Designing a minibinder against a virion morphogenesis protein

Our target is a virion morphogenesis protein from Gammaproteobacteria: MSGALIELDRADWARFQRILDRLIDAKPRDLLEQLVGGVEGQTRERIAHTKESPTGGPWPQWSGRYARTRHRGQALLQSEGDLVDSITGEVESDRAEVGSNLVYAATHQFGDADRNIPARPYLGLSAENVDALESLTEHWAEALIHGS

We start from this binder: MRRRRNWPSIEINGNKMLLREAHKILKRYFRRLRRAVRKFGDEELEELVDEMEEEFEERYSEAMERAERRIRRRR

In silico complex, binder last:
């Protein structure tokens, strides 16, 4: 008689049902606060240092010639310090958002063809950032599953 | 103050993320359990494991759909 098979019975079934109930009804505010912190940090790092889209393409560079023809649009991009400082998250019981309230935040993200401003996306999740969020979430899920 | 809805943001759905990771963990558990039960050769235990996994997948699918509906309604 195997010890592993002895452990599978109707009590294990009932325990499994309770695990499912906890996962389905979870209110992961504490998890969301941690995830928001991670996304905020990744986003600020992207704006301040890596300067690439979340999908890995580098942002358009300012050439001296291009910068001189785009002076007013360049003032928007020279406010990167303000954009970094504006990155914030809001956490609710079951969801959260990370972004910026600056007037020109959408223009930075999507560009503006009418003003010949190219997109310099800063919001989104790279594969590396997704891996970090999934790892943190996995640890939370393991705690819920085993804490019964 | 809430962020304006038309401004860009990253949205995080906590229930979907948690359910997705839990699904990975429990699928690994079912694989190990099924291997163990097959070595023992008890058909009744094999059927029980199949029933447990079928219910898990059904409830998981329903929970994911529910989590998705909640996000759509708040947009």
């Amino acid at each position: 008689m195997s010890g592993a098979l002895i452990e599978l019975d109707r009590a294990d079934w009932a325990r499994f049902q309770r695990i499912l109930d906890r996962l389905i009804d979870a209110k992961p505010r504490d998890l969301l606060e941690q995830l928001v912190g991670g996304v905020e940090g990744q986003t600020r790092e992207r704006i301040a240092h890596t300067k690439e889209s979340p999908t890995g393409g580098p942002w358009p560079q300012w050439s001296g010639r291009y910068a001189r023809t785009r002076h007013r649009g360049q003032a928007l991009l020279q406010s990167e310090g303000d954009l970094v400082d504006s990155i914030t998250g809001e956490v609710e019981s079951d969801r959260a958002e990370v972004g910026s309230n600056l007037v020109y935040a959408a223009t930075h993200q999507f560009g503006d063809a009418d003003r010949n401003i190219p997109a310099r996306p800063y919001l989104g999740l790279s594969a590396e950032n997704v891996d970090a969020l999934e790892s943190l979430t996995e640890h939370w899920a393991e705690a819920l599953i085993h804490g019964s | 103050m809430r962020r304006r809805r038309n401004w860009p943001s990253i949205e995080i759905n906590g229930n979907k993320m948690l359910l997705r990771e839990a699904h990975k963990i429990l699928k690994r558990y079912f694989r190990r359990l099924r291997r163990a039960v097959r070595k023992f050769g008890d058909e009744e235990l094999e059927e029980l494991v199949d029933e447990m996994e079928e219910e898990f997948e059904e409830r998981y699918s329903e929970a994911m759909e529910r989590a998705e509906r909640r996000i759509r309604r708040r947009r």

Every structure here is computed, and every effect on binding is predicted from those models rather than measured.

We begin with p.Ser9Ala, in the binder's second strand, and the predicted binding call is a gain. Serine and alanine both only graze the target's Glu97, Val98, Gly99 and Leu123, so the contacts don't explain it. This variant becomes the incumbent, the design we build on.

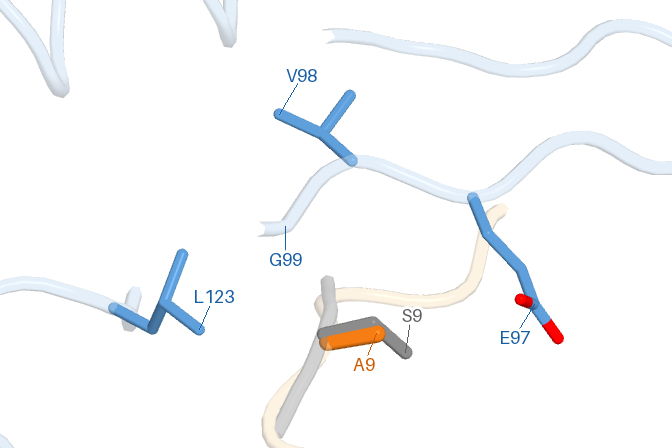
Here is p.Ser9Ala beside target Glu97, Val98 and Gly99, with the old side chain gray, the new orange and target residues blue. These views use one predicted model apiece and draw its polar contacts as dashes; the text counts only contacts that most of the models share.

The form with p.Ile10Leu, p.Gly14Ala, p.Glu44Asp and p.Glu55Ser is predicted to perform far worse than the incumbent. In the binder's first helix, Ala14 gains nonpolar contacts but loses glycine's backbone hydrogen bond to target Asp94. In the second helix, the short Ser55 hardly reaches target Trp13 and Gln17. Either loss could matter.

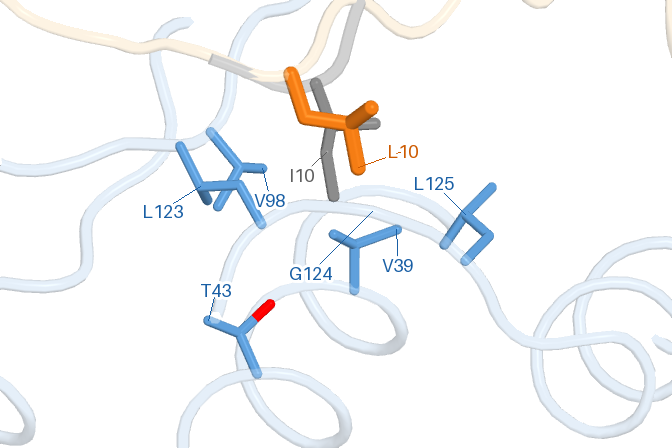
We see p.Ile10Leu near target Val98, Gly124 and Leu125.

The variant with p.Asn15Lys, p.Leu33Met and p.Ala36Glu is expected to bind on par with the incumbent, which stays. Of these first-helix positions, only 15 holds the target, where lysine adds a hydrogen bond to the backbone of target Ile24. Binder Glu11, however, loses its salt bridge to target Arg95, perhaps offsetting that.

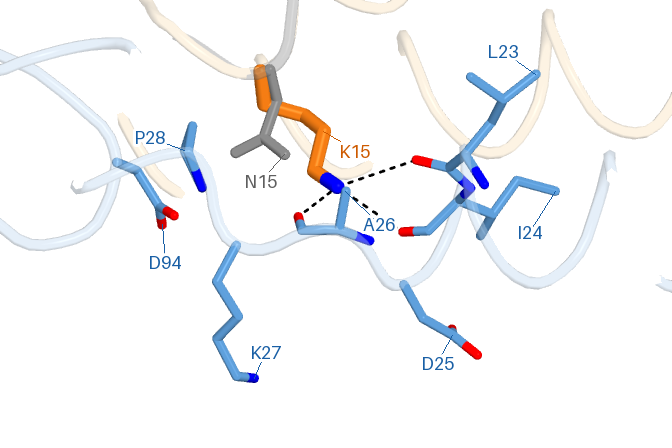
This is p.Asn15Lys beside target Ile24, Ala26 and Pro28.

For p.Met1Leu, p.Ile10Gln and p.Asn15Lys, the modelled interface is likely equal to the incumbent's, and we keep none of them. Binder Gln10 and Lys15 add hydrogen bonds to the target backbone at Gly124 and Ile24, while the salt bridge to target Arg95 again disappears.

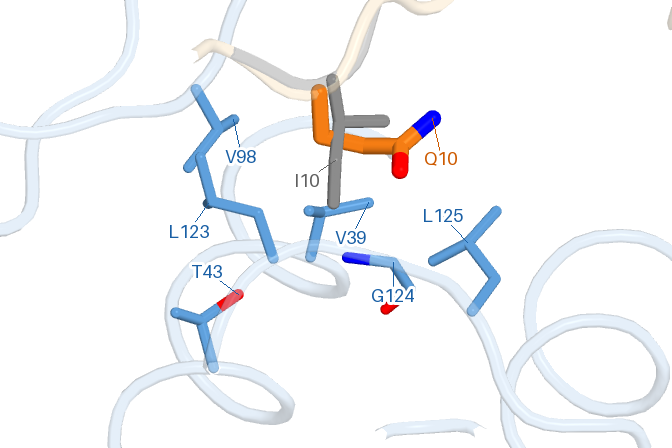
Here p.Ile10Gln sits among target Val39, Gly124 and Leu125.

Now we evaluate p.Ile10Gln alone, which hurts predicted binding. The strand keeps its backbone bond to target Val98, but a polar amide now lies against target Val39 and Leu125. Its bond to target Gly124 may not repay the cost of shedding water, and the accompanying changes presumably compensated in the previous variant.

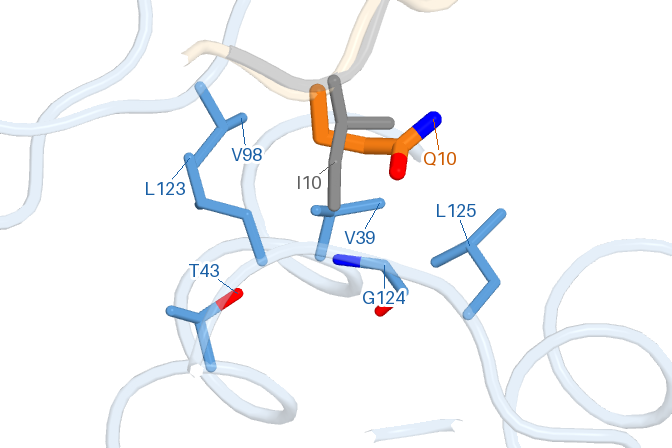
We see p.Ile10Gln with target Val39, Val98 and Leu125.

The predicted call for p.Pro8Leu, p.Asn13Pro, p.Asn15Lys and p.Tyr60Phe is a gain, and all four go forward. Leucine has the backbone NH that proline lacks, and the binder's strand now bonds to target Ser100 while still resting against Phe110 and Leu123. Binder Lys15 bonds to the target backbone at Leu23, Ile24, Ala26 and Asp94, and binder Phe60 meets target Leu20 and Leu23. We cannot credit any one change.

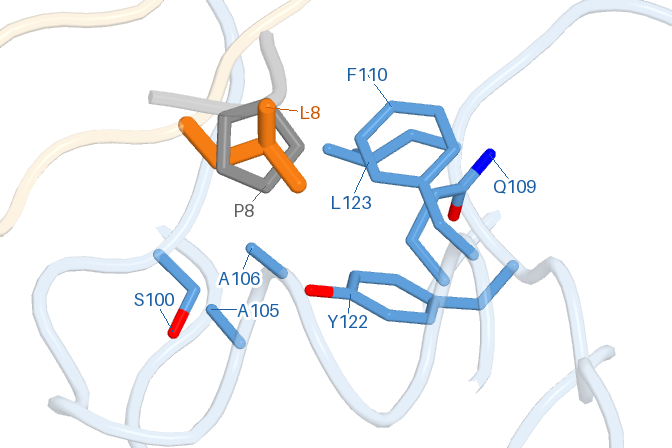
This is p.Pro8Leu beside target Ser100, Phe110 and Leu123.

With p.Lys15Phe, p.Phe30His, p.Leu45Phe and p.Met52Arg, the binder is predicted to perform far worse than the incumbent. It shifts on the target, and the hydrogen bonds from position 15 vanish. The polar replacements at helix positions 30 and 52 also let go of target Phe16, an aromatic ring that probably prefers hydrophobic partners.

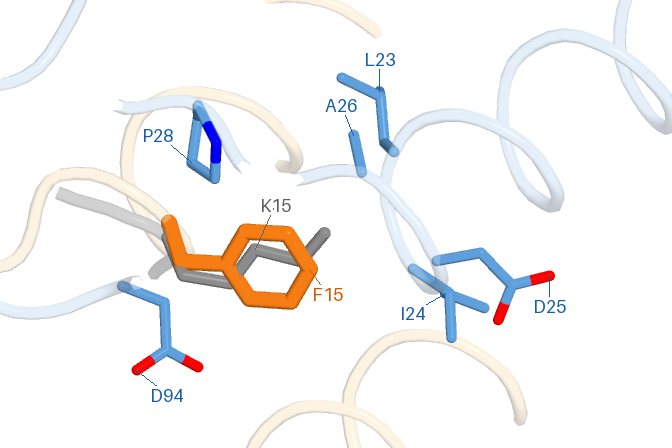
Here is p.Lys15Phe near target Ile24, Pro28 and Asp94.

The variant with p.Asn6Gly, p.Ala9Ser, p.Lys15Gln and p.Glu21Ala is expected to bind much more weakly than the incumbent. Binder Gln15 keeps only the bond to target Ile24, and the earlier gain at position 9 is reversed. Removing an acid from beside target Glu134 and Glu138 should ease repulsion, but does not rescue the set.

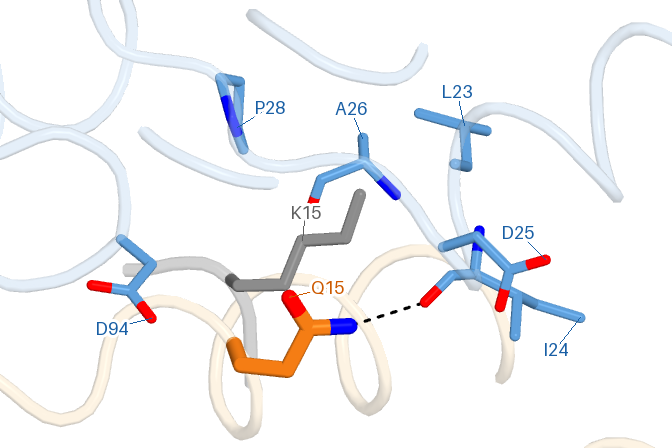
We see p.Lys15Gln beside target Leu23, Ile24 and Ala26.

For p.Ala9Leu, p.Leu18Phe and p.Leu48Ala, the modelled interface is likely far worse than the incumbent's. In the binder's first helix, Phe18 reaches target Leu23 and Ala26 but leaves Trp140; in the second, Ala48 loses target Trp13. We may have too much bulk in one place and too little in another.

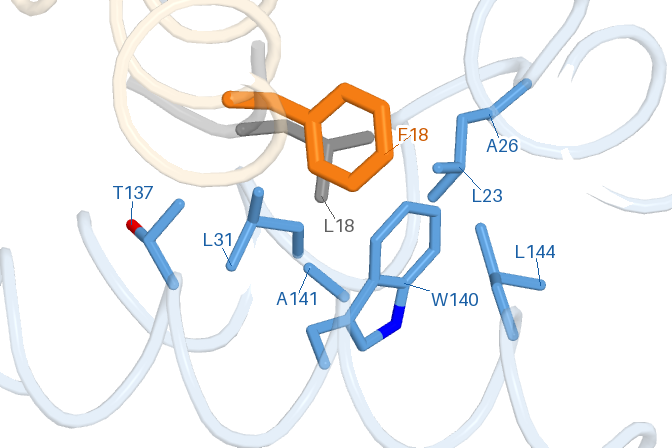
Here p.Leu18Phe lies among target Leu31, Trp140 and Leu144.

We evaluate p.Glu11Arg, p.Ile25Ala and p.Arg28Pro, which hurt predicted binding badly. Binder Arg11 puts a like charge beside target Arg95, where there was a salt bridge. Binder Ala25 scarcely reaches target Ile145, and proline at 28 loses the bridge to target Glu138 and may strain the first helix.

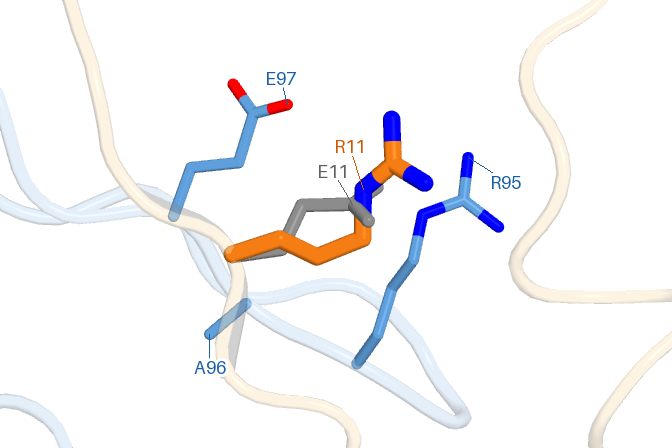
This is p.Glu11Arg opposite target Arg95 and Glu97.

The predicted call for p.Ala22Gln alone is a large loss. This first-helix glutamine keeps alanine's contact with target Leu23 and bonds to its backbone. Yet binder Gly14 loses its bond to target Asp94, and binder Lys15 its bonds to target Ile24 and Ala26. In this setting, the new bond seems to come at the expense of existing ones.

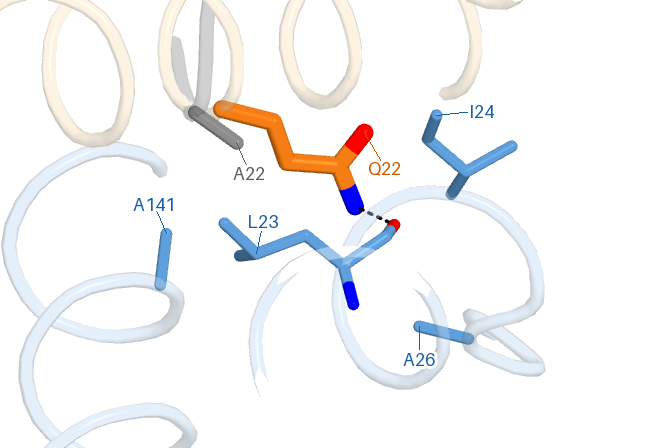
We see p.Ala22Gln near target Leu23, Ile24 and Ala26.

The form with p.Leu19Phe, p.Ala63Leu and p.Arg74Glu is predicted to perform worse than the incumbent. Both larger helix residues reach target Leu23, but Glu74, in the binder's tail, sits near the target's acidic Glu92 and Asp94. That repulsion may contribute, as may binder Leu48 and Met52 leaving target Trp13.

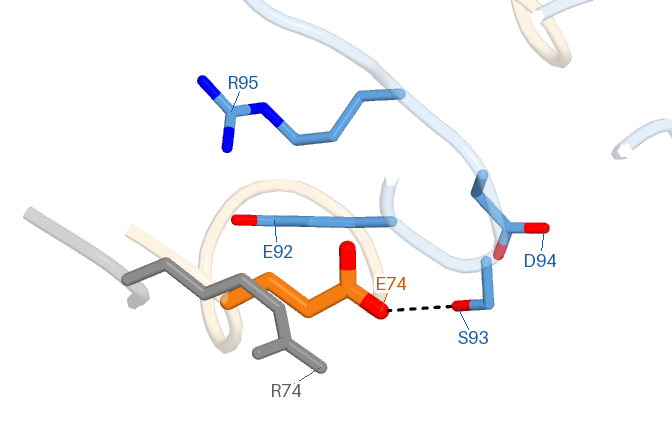
Here is p.Arg74Glu beside target Glu92, Ser93 and Asp94.

The p.Met1Tyr variant is expected to bind on par with the incumbent, so methionine stays. Tyrosine adds hydrogen bonds to target Gln109 and Leu123 and leans against Phe110. Perhaps contacts from a flexible chain end are worth little.

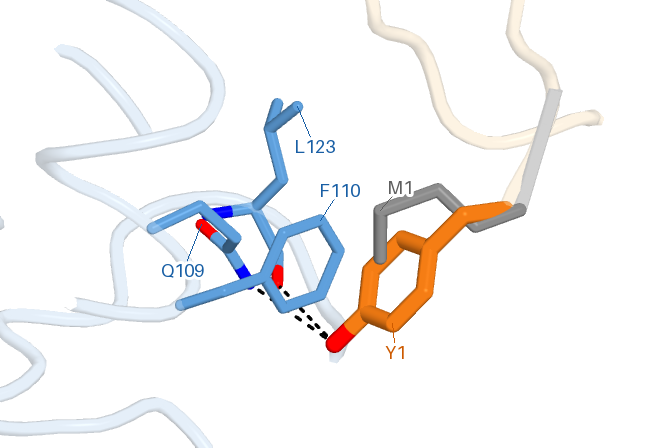
This is p.Met1Tyr with target Gln109, Phe110 and Leu123.

For p.Ala22Gln, p.Tyr29Asp and p.Leu33Met, all in the first helix, the modelled interface is likely better than the incumbent's, and we keep all three. Binder Gln22 now touches target Ile145 as well as Leu23, and this time the bonds it cost positions 14 and 15 survive. Binder Asp29 bonds to target His146, which tyrosine only brushed, while binder Met33 makes no lasting contact. Since the glutamine fares badly alone, its effect apparently depends on one or both companions.

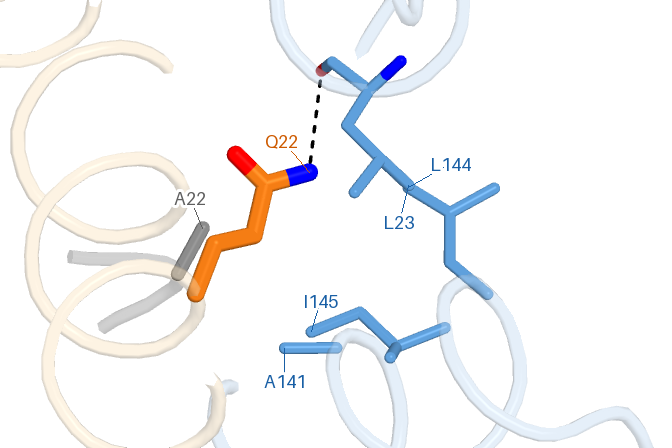
Here p.Ala22Gln sits near target Leu23, Leu144 and Ile145.

We evaluate p.Trp7His, p.Leu18Tyr and p.Phe60Leu, which hurt predicted binding greatly. Histidine gives up tryptophan's broad cover of the target's strands, including Thr88, Glu90 and Val98. Binder Tyr18 brings a hydroxyl into largely nonpolar surroundings and leaves target Leu31, while binder Leu60 only skims target Ile24. Each could contribute.

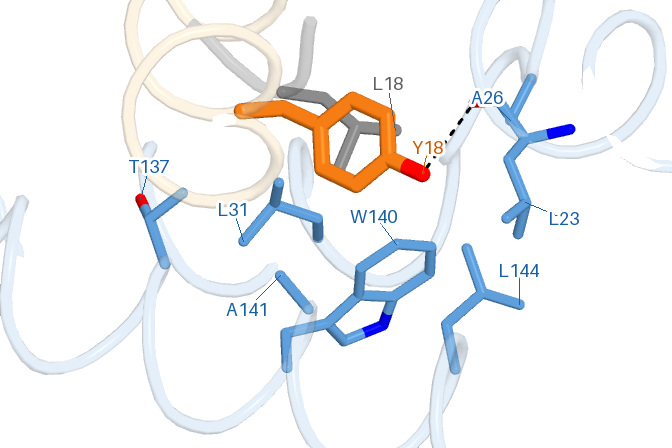
We see p.Leu18Tyr among target Leu23, Leu31 and Trp140.

The predicted call for p.Arg2Trp, p.Ala9Val and p.Lys15Gln is a large loss. The binder's first strand forfeits its salt bridge to target Glu97, and binder Gln15 loses the bonds to target Ile24 and Asp94. Valine's closer packing against the target's strand evidently does not make up the difference.

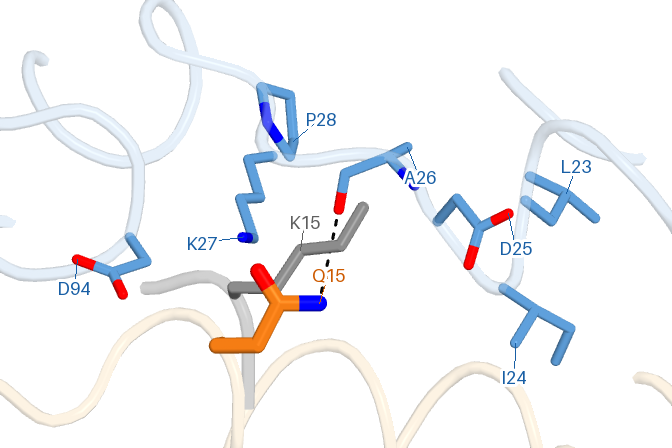
This is p.Lys15Gln near target Ile24, Ala26 and Asp94.

The form with p.Arg2Met, p.Ala9Arg, p.Gly14Leu and p.Arg59Ala is predicted to perform far worse than the incumbent. It cannot be placed reliably on the target, so we have no new contacts to read. We do remove the arginines that pair with target Glu97 and Asp21, and leucine may crowd the spot where glycine bonds to target Asp94.

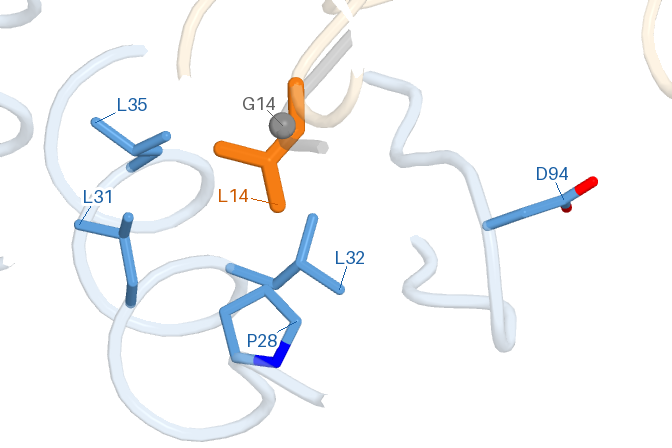
Here is p.Gly14Leu with target Pro28, Leu32 and Asp94.

Our best design therefore carries p.Pro8Leu, p.Ser9Ala, p.Asn13Pro, p.Asn15Lys, p.Ala22Gln, p.Tyr29Asp, p.Leu33Met and p.Tyr60Phe, and is predicted to bind far better than the start: MRRRRNWLAIEIPGKKMLLREQHKILKRDFRRMRRAVRKFGDEELEELVDEMEEEFEERFSEAMERAERRIRRRR

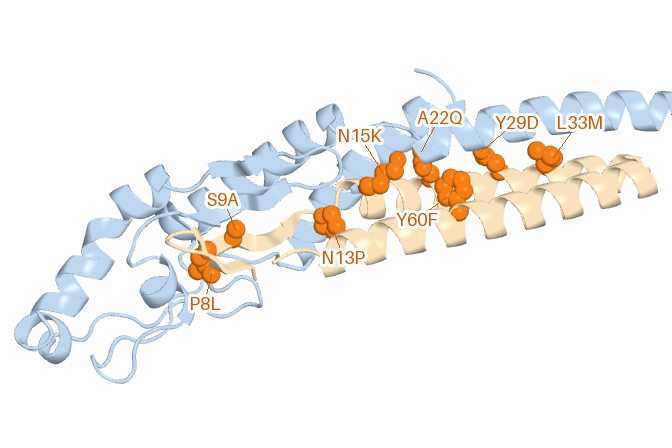
The whole complex shows the target pale blue, the binder pale orange and the changed side chains as orange spheres.

So what does this target want? The predictions favor a binder strand whose backbone pairs with target Ala96, Val98 and Ser100. That strand carries a broad aromatic at 7, aliphatic side chains at 8, 10 and 12, alanine at 9, and an acid at 11 facing target Arg95. Just beyond it, they favor glycine at 14 and lysine at 15, both bonding to the target's backbone.

Along the binder's helices, they favor hydrophobic residues at 18, 25, 30, 48, 52 and 60, and accept glutamine at 22 in the company of Asp29 and Met33. Arginines at binder positions 2, 28 and 59 answer the target's acids. Most of these preferences come from grouped changes, so we hold them loosely. The predictions argue against stripping hydrophobic cover from target Trp13 and Phe16, adding charges beside like charges, and giving up the backbone bonds around binder positions 14 and 15 for a new contact elsewhere.